# Refining a nanobody against a Thiothrix ketosteroid isomerase homolog

Target, a ketosteroid isomerase homolog from Thiothrix: MMNSIEQTLYETLHGWYEAIHLHDLQTAADMLTPDFRIVEHTEILDKAELLARLEDGMAYGTQTSELVDFNAQSQGDFAWATLRNCEVWTPNDAEPPMDLEFVETVIFQYLDGRWLIAHYHATNTNPLPPPDTEA

Starting nanobody, numbered sequentially along the chain: QVQLVESGGGLVQAGGSLRLSCAASGSIFSISFNGWYRQAPGKQRELVAAISPNGEIYYADSVKGRFTLSRDNAKNTVYLQMNSLKPEDTAVYYCNVFTFIHYWGQGTQVTVSS

Co-folded model of the target and the binder:
Amino acid sequence: MMNSIEQTLYETLHGWYEAIHLHDLQTAADMLTPDFRIVEHTEILDKAELLARLEDGMAYGTQTSELVDFNAQSQGDFAWATLRNCEVWTPNDAEPPMDLEFVETVIFQYLDGRWLIAHYHATNTNPLPPPDTEA
Amino acid sequence: QVQLVESGGGLVQAGGSLRLSCAASGSIFSISFNGWYRQAPGKQRELVAAISPNGEIYYADSVKGRFTLSRDNAKNTVYLQMNSLKPEDTAVYYCNVFTFIHYWGQGTQVTVSS
Repeated sequence: MMNSIEQTLYETLHGWYEAIHLHDLQTAADMLTPDFRIVEHTEILDKAELLARLEDGMAYGTQTSELVDFNAQSQGDFAWATLRNCEVWTPNDAEPPMDLEFVETVIFQYLDGRWLIAHYHATNTNPLPPPDTEA
Repeated sequence: QVQLVESGGGLVQAGGSLRLSCAASGSIFSISFNGWYRQAPGKQRELVAAISPNGEIYYADSVKGRFTLSRDNAKNTVYLQMNSLKPEDTAVYYCNVFTFIHYWGQGTQVTVSS
């Protein structure tokens, strides 16, 4: 059972994913802090860079997300959460849909009377490839 | 930053074969969807073949049975073996990696003459 702040943070993240998946990038942008950062593999992207990449990617398929095991804490104007994200990606002309699984850390900041997303990092948790692919 | 470098494109007669390669600057193929898209003049970029992190492989219906995708994680490279090529396969082929966002190579031209 989530408390009031935890529920608000869950709804913020879920709404962010929904905005992205519905191709509403203005809404998605408005849910990020001005100094937003995402860690994506070997890159750290700012808000404008992420939004450009999401706009480019919208042409290639659709996604849905299910956020589970959401756990959040807050202190003052900052909050942090961990969760699992079970995504289904459907490329435009492909079947069957493809499953992606992630564990995520999200940092939130309370600004101008609402919680916004300040930092995002996800790690893919799909099964590893065969052993000869170890680093 | 992720860099994808494609090679192996060129001109080939119908019925011929080509092998495309895509080398990545980091160990990302084991943690992402990756594969190949193509774009013919005046058409949208379309998925050709992809492999998931857990090794599941998809092919577009138009290439199934003729193209084979493979991945060598030790070399950080994915390959597309294209056999029985048709003029309709003429396109720029792009290596792609997808996790949360898409990463693209520069593209390599494949031209199949009749």

All structures and effects of substitutions described here come from computational prediction, not from measurement.

## Phe33 to Ile, Thr99 to Ser

The binder's Phe33 rests on target Trp89, Met98, Asp99 and Leu100, and its Thr99 hydrogen-bonds to target Glu40 and His41. What happens when they shrink to Ile and Ser?

Predicted binding is much stronger, and both substitutions are kept. Ile33 retains the three hydrophobic partners, while Ser99 keeps the hydrogen bonds and touches target Phe102. Smaller side chains may let the loops settle better, though neither can be credited alone.

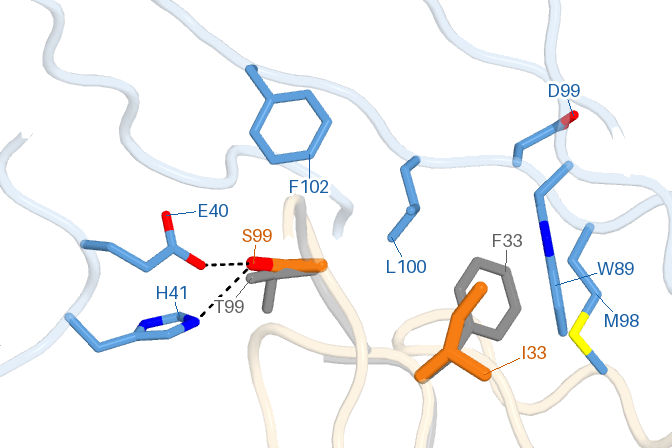
Phe33 to Ile and Thr99 to Ser near target Glu40, His41, Trp89 and Leu100, with old side chains gray, new ones orange and target residues blue. Here and below, any dashes link polar atoms that lie close in one sampled model; the description keeps to bonds found in a majority of the models.

## Tyr58 to Phe, Phe100 to Trp, His102 to Leu

Binder Phe100 sits in a target pocket lined by Trp16, Tyr17, Ile20, Ile38, Leu50 and Leu54. Tyr58 touches target Pro91, and His102 touches target Gly57. How do Trp100, Phe58 and Leu102 compare?

Predicted affinity falls, and the candidate is dropped. Trp100 hydrogen-bonds to target Tyr17, Glu40 and Tyr120 but leaves Ile20 and Leu54. Phe58 moves to target Glu95, and Leu102 adds target Tyr60. The new bonds may not repay the altered packing or the lost polar groups.

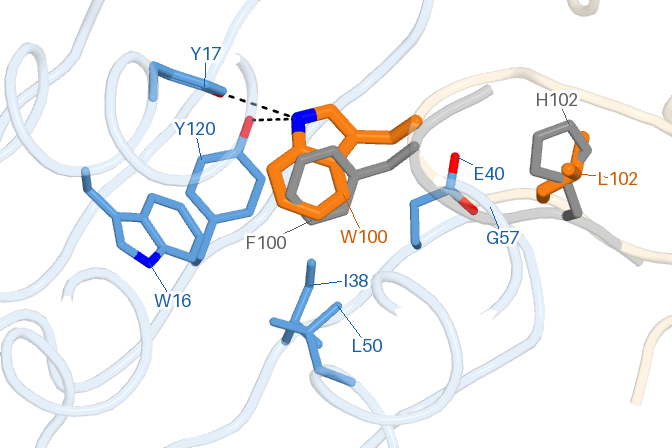
Phe100 to Trp and His102 to Leu, with target Trp16, Tyr17, Gly57 and Tyr120.

## Tyr58 to Ser, Phe98 to Leu, Tyr103 to Asp

Three binder rings lean on the target: Tyr58 on Pro91, Phe98 on Trp89, and Tyr103 on Glu40, His41 and Arg53. What if they become Ser, Leu and Asp?

This is predicted to destabilize the complex greatly, and no reliable binding arrangement emerges. Lost aromatic surface and a negative charge near target Glu40 are both plausible causes.

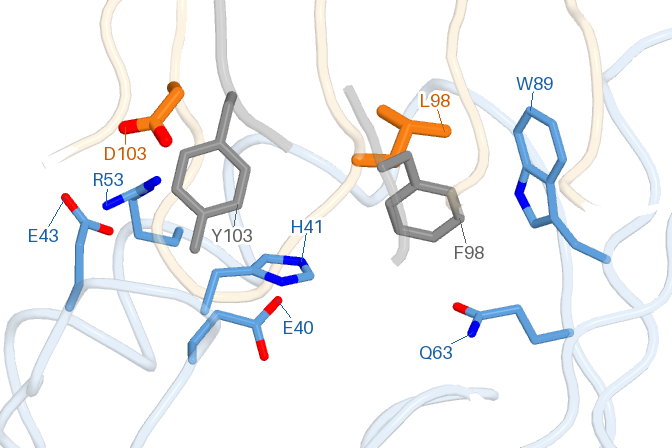
Tyr103 to Asp and Phe98 to Leu laid onto the earlier design's pose, near target Glu40, Arg53 and Trp89.

## Glu56 to Lys

In the best design so far, binder Glu56 lies near target Asp99, which is also negative. What does Lys do here?

Predicted affinity rises, and Lys56 is carried forward. It forms a salt bridge with target Asp99, rests against Pro96 and hydrogen-bonds to the backbone of Pro97. This lone substitution probably works by turning repulsion into attraction.

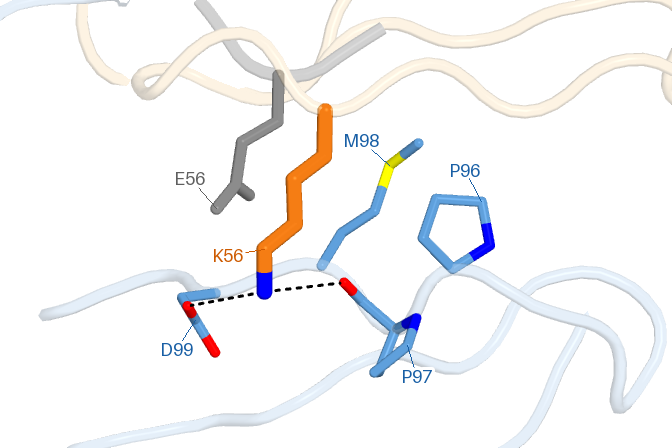
Glu56 to Lys beside target Pro96, Pro97 and Asp99.

## Asn54 to Asp, Ile57 to Ser, Phe100 to Gly

Binder Asn54 grazes target Asp99, Ile57 grazes target Pro96 and Met98, and Phe100 occupies the pocket. What follows from Asp, Ser and Gly in their places?

Predicted binding is far weaker than for the best design so far. Gly100 has no side chain to fill the pocket, Asp54 puts a like charge beside target Asp99, and Ser57 stays peripheral. Either of the first two could explain the loss.

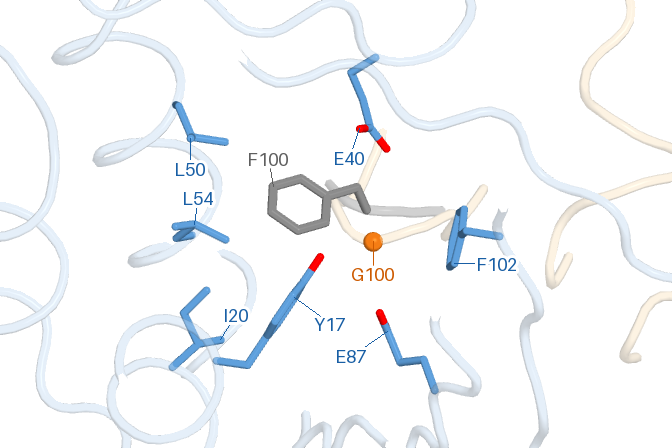
Phe100 to Gly among target Tyr17, Ile20, Leu50 and Leu54.

## Asn54 to Leu, Ser99 to Tyr

Binder Ser99 now hydrogen-bonds to target Glu40, His41 and Asn124, while Asn54 makes only glancing contact. How does the complex respond to Tyr99 and Leu54?

Predicted affinity falls sharply. Tyr99 lies against target His41, Phe102 and Asn124, bonding only to the Asn124 backbone, and Leu54 reaches target Pro127. A large ring may be a poor fit for the small polar site at 99, although Leu54 could contribute.

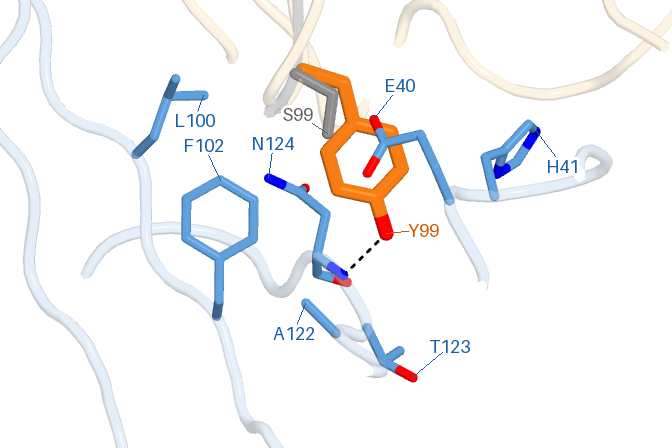
Ser99 to Tyr near target Glu40, His41, Phe102 and Asn124.

## Ile33 to Trp, Asn54 to Val

Binder Ile33 nestles against target Trp89, Met98 and Leu100, with Asn54 at the rim. Suppose they become Trp and Val: which way does the prediction move?

The pair is predicted to destabilize the complex severely, leaving no dependable pose. Trp may be too bulky for this patch, but its effect cannot be separated from that of Val54.

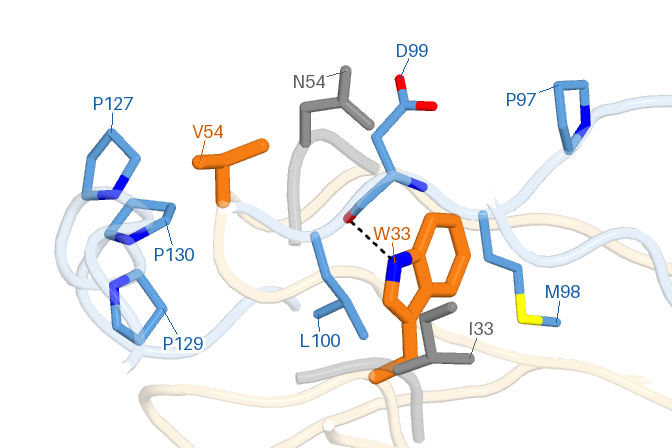
Ile33 to Trp and Asn54 to Val, with target Met98, Asp99, Leu100 and Pro127.

## Ser52 to Val

Binder Ser52 touches target Met98. What comes of putting a hydrophobic Val beside that methionine?

Predicted binding is much weaker. Val52 still touches target Met98, so the local contact does not explain the result. Farther away, binder Tyr37 loses target Tyr60, which suggests that the branched side chain alters how the nanobody sits.

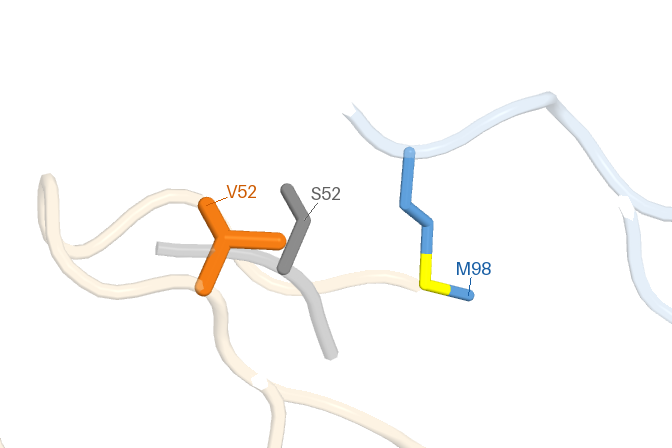
Ser52 to Val beside target Met98.

## Ile31 to Ser, Ile57 to Leu

Binder Ile31 contacts target Asn124 and Asn126, bonding to the former through its backbone, while Ile57 only skims the target. What do Ser31 and Leu57 change?

Predicted affinity is about the same, and the best design so far stands. Ser31 loses target Asn126 but keeps the backbone bond, and Leu57 remains marginal. The backbone at 31 may matter more than the side chain.

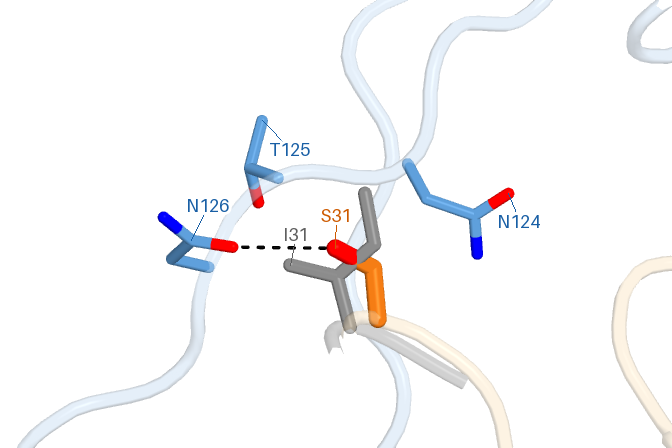
Ile31 to Ser beside target Asn124, Thr125 and Asn126.

## Ile28 to Leu, Ile33 to Tyr, Ile51 to Pro

Binder Ile28 meets target His41, Ile33 covers the patch around target Trp89, and Ile51 brushes target Met98. How do Leu, Tyr and Pro fare there?

Predicted affinity falls steeply, and the nanobody shifts on the target. Leu28 keeps its partner, Tyr33 trades target Trp89 and Met98 for Asn126, and Pro51 meets target Pro129. The ring may crowd the patch, or proline may distort the binder's backbone.

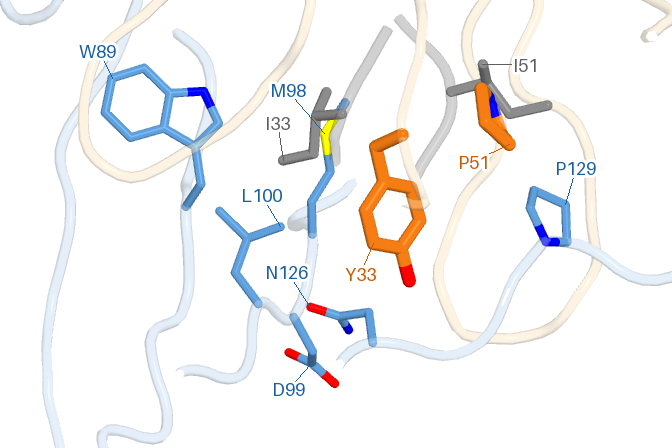
Ile33 to Tyr and Ile51 to Pro, with target Trp89, Leu100, Asn126 and Pro129.

## Phe100 to Ile

The ring of binder Phe100 contacts target Trp16, Tyr17, Ile38, Leu50 and Tyr120. What happens with Ile, also hydrophobic but smaller?

The substitution is predicted to destabilize the complex. Of those partners Ile100 keeps only Tyr120, adding contact and a backbone hydrogen bond with target Glu40. It probably cannot reach far enough to fill the pocket.

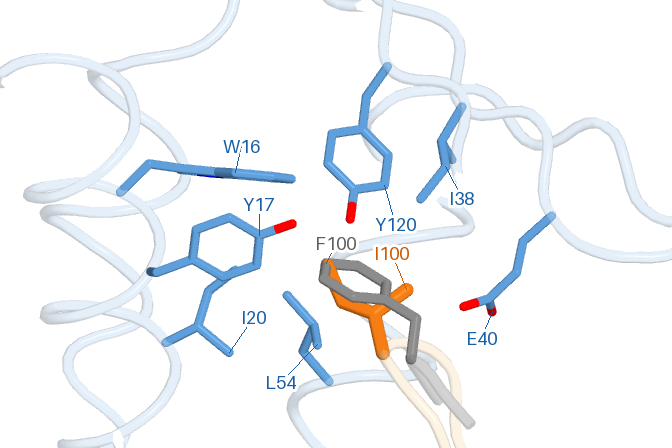
Phe100 to Ile among target Trp16, Tyr17, Glu40 and Tyr120.

## Ile31 to Thr, Ser99 to Thr

Binder Ile31 lies along target Asn124 and Asn126, and Ser99 bonds to target Glu40, His41 and Asn124. What if both become Thr?

Predicted binding is essentially unchanged, so this candidate is not adopted. Thr31 adds target Thr125, while Thr99 bonds only to target Glu40. Both seem tolerated, though opposing effects could cancel. Binder Arg45 also loses its salt bridge to target Asp56, suggesting that this link is dispensable.

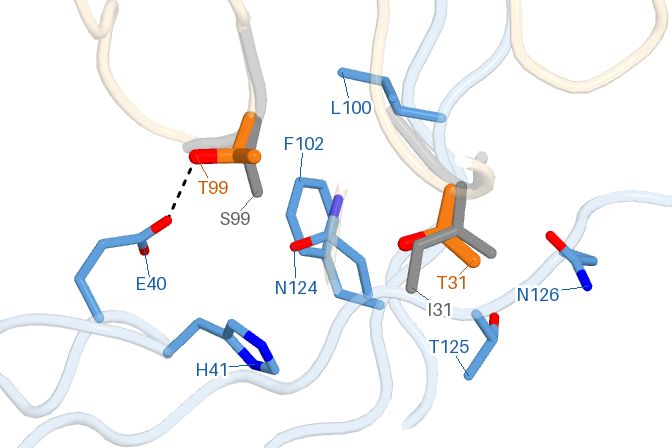
Ser99 to Thr and Ile31 to Thr near target Glu40, His41, Asn124 and Thr125.

## Ile28 to His, Ser52 to Asp, Tyr103 to Leu

Binder Ile28 touches target His41, Ser52 touches target Met98, and Tyr103 hydrogen-bonds to target Glu40. Where do His, Asp and Leu take the design?

Predicted binding is far weaker, with no trustworthy pose to inspect. Position 52 has already proved sensitive, making Asp52 a suspect, but Leu103 also gives up a ring and its hydroxyl.

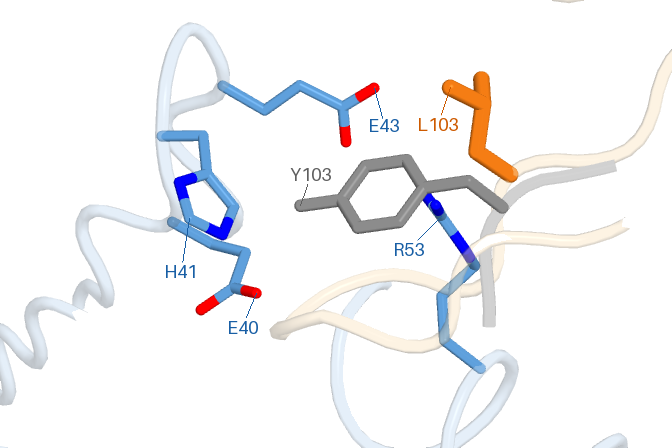
Tyr103 to Leu laid onto the earlier design's pose, near target Glu40, His41, Glu43 and Arg53.

## Tyr58 to Asn

Binder Tyr58 lies across target Pro91, Asn92 and Ala94, hydrogen-bonding to Asn92. How does the smaller Asn suit this loop?

Predicted affinity falls. Asn58 engages a later stretch of the target loop, bonding to the backbones of Glu95 and Pro96 but leaving Pro91 and Asn92. Those bonds apparently do not replace what tyrosine supplies.

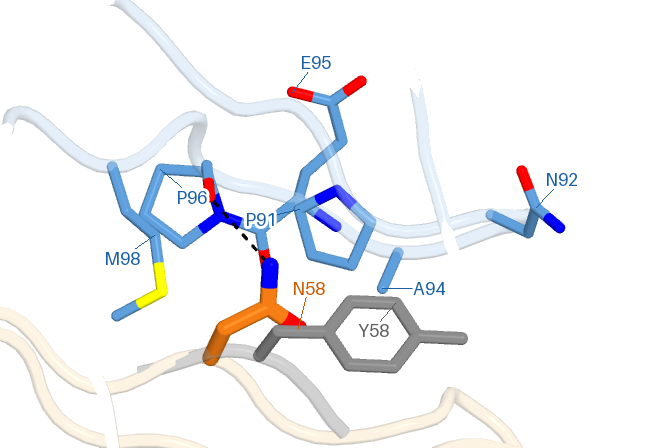
Tyr58 to Asn beside target Pro91, Asn92, Glu95 and Pro96.

## Ile28 to Glu, Ile31 to Thr, Phe98 to Met

Binder Ile28 rests on target His41, Ile31 on target Asn124 and Asn126, and Phe98 on target Trp89. What results from Glu, Thr and Met?

The set is predicted to stabilize the complex, and all three are kept. Glu28 has no lasting target contact, while binder Val2 and Ser27 now meet His41. Thr31 adds target Thr125, and the binder's new Met98 stays on Trp89. Flexible methionine may fit that ring better, and Glu may suit an exposed position, but no single cause is isolated.

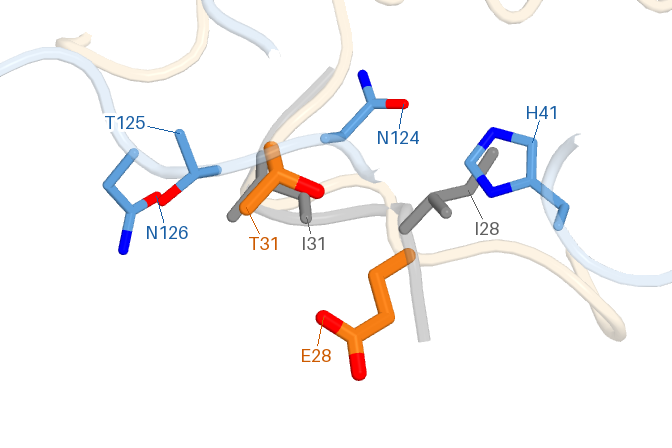
Ile31 to Thr and Ile28 to Glu, with target His41, Asn124, Thr125 and Asn126.

## Ile33 to Leu, Ser52 to Tyr, Ser99 to Pro

Binder Ile33 and Ser52 both touch target Met98, and Ser99 bonds to target His41. How do Leu, Tyr and Pro compare with the best design so far?

Predicted affinity falls a long way, and the nanobody cannot be placed with confidence. Tyr52 may be too large, and Pro99 removes a hydroxyl while constraining the loop. The part played by Leu33 is unknown.

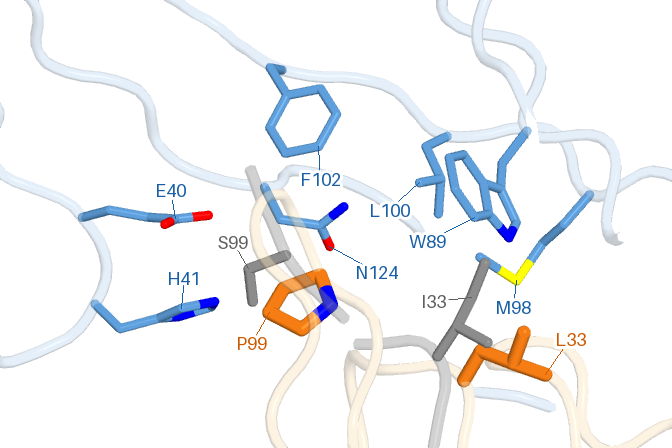
Ser99 to Pro and Ile33 to Leu near target Glu40, His41, Trp89 and Met98.

## What does this target want from a binder?

The best design overall carries Ile28 to Glu, Ile31 to Thr, Phe33 to Ile, Glu56 to Lys, Phe98 to Met and Thr99 to Ser. Its predicted binding is much stronger than that of the starting nanobody.

Its sequence: QVQLVESGGGLVQAGGSLRLSCAASGSEFSTSINGWYRQAPGKQRELVAAISPNGKIYYADSVKGRFTLSRDNAKNTVYLQMNSLKPEDTAVYYCNVMSFIHYWGQGTQVTVSS

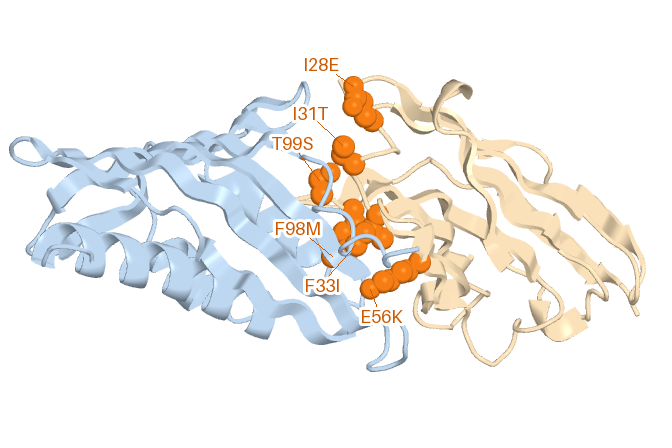
The whole final complex, with the target pale blue, the binder pale orange and side chains that differ from the start as orange spheres.

The predictions favor Phe at binder position 100, filling the pocket around target Trp16, Tyr17, Ile38 and Leu50. They favor medium-sized hydrophobic residues against target Trp89, here Ile33 and Met98, although both arrived with other substitutions. Single substitutions support Lys56 opposite target Asp99, a small Ser52 beside target Met98, and Tyr58 along target Pro91 and Asn92. Near target Glu40 and His41, the favored designs have a small hydroxyl-bearing residue at 99 and Tyr at 103. Position 31 binds through its backbone and appears to accept Ile, Ser or Thr.

The predictions disfavor a negative charge facing target Asp99, a smaller side chain at 100, Val at 52 and Asn at 58. Less certainly, because the evidence comes from combined substitutions, they also disfavor large rings at 33 or 99, loss of the ring at 103, and proline at 51 or 99.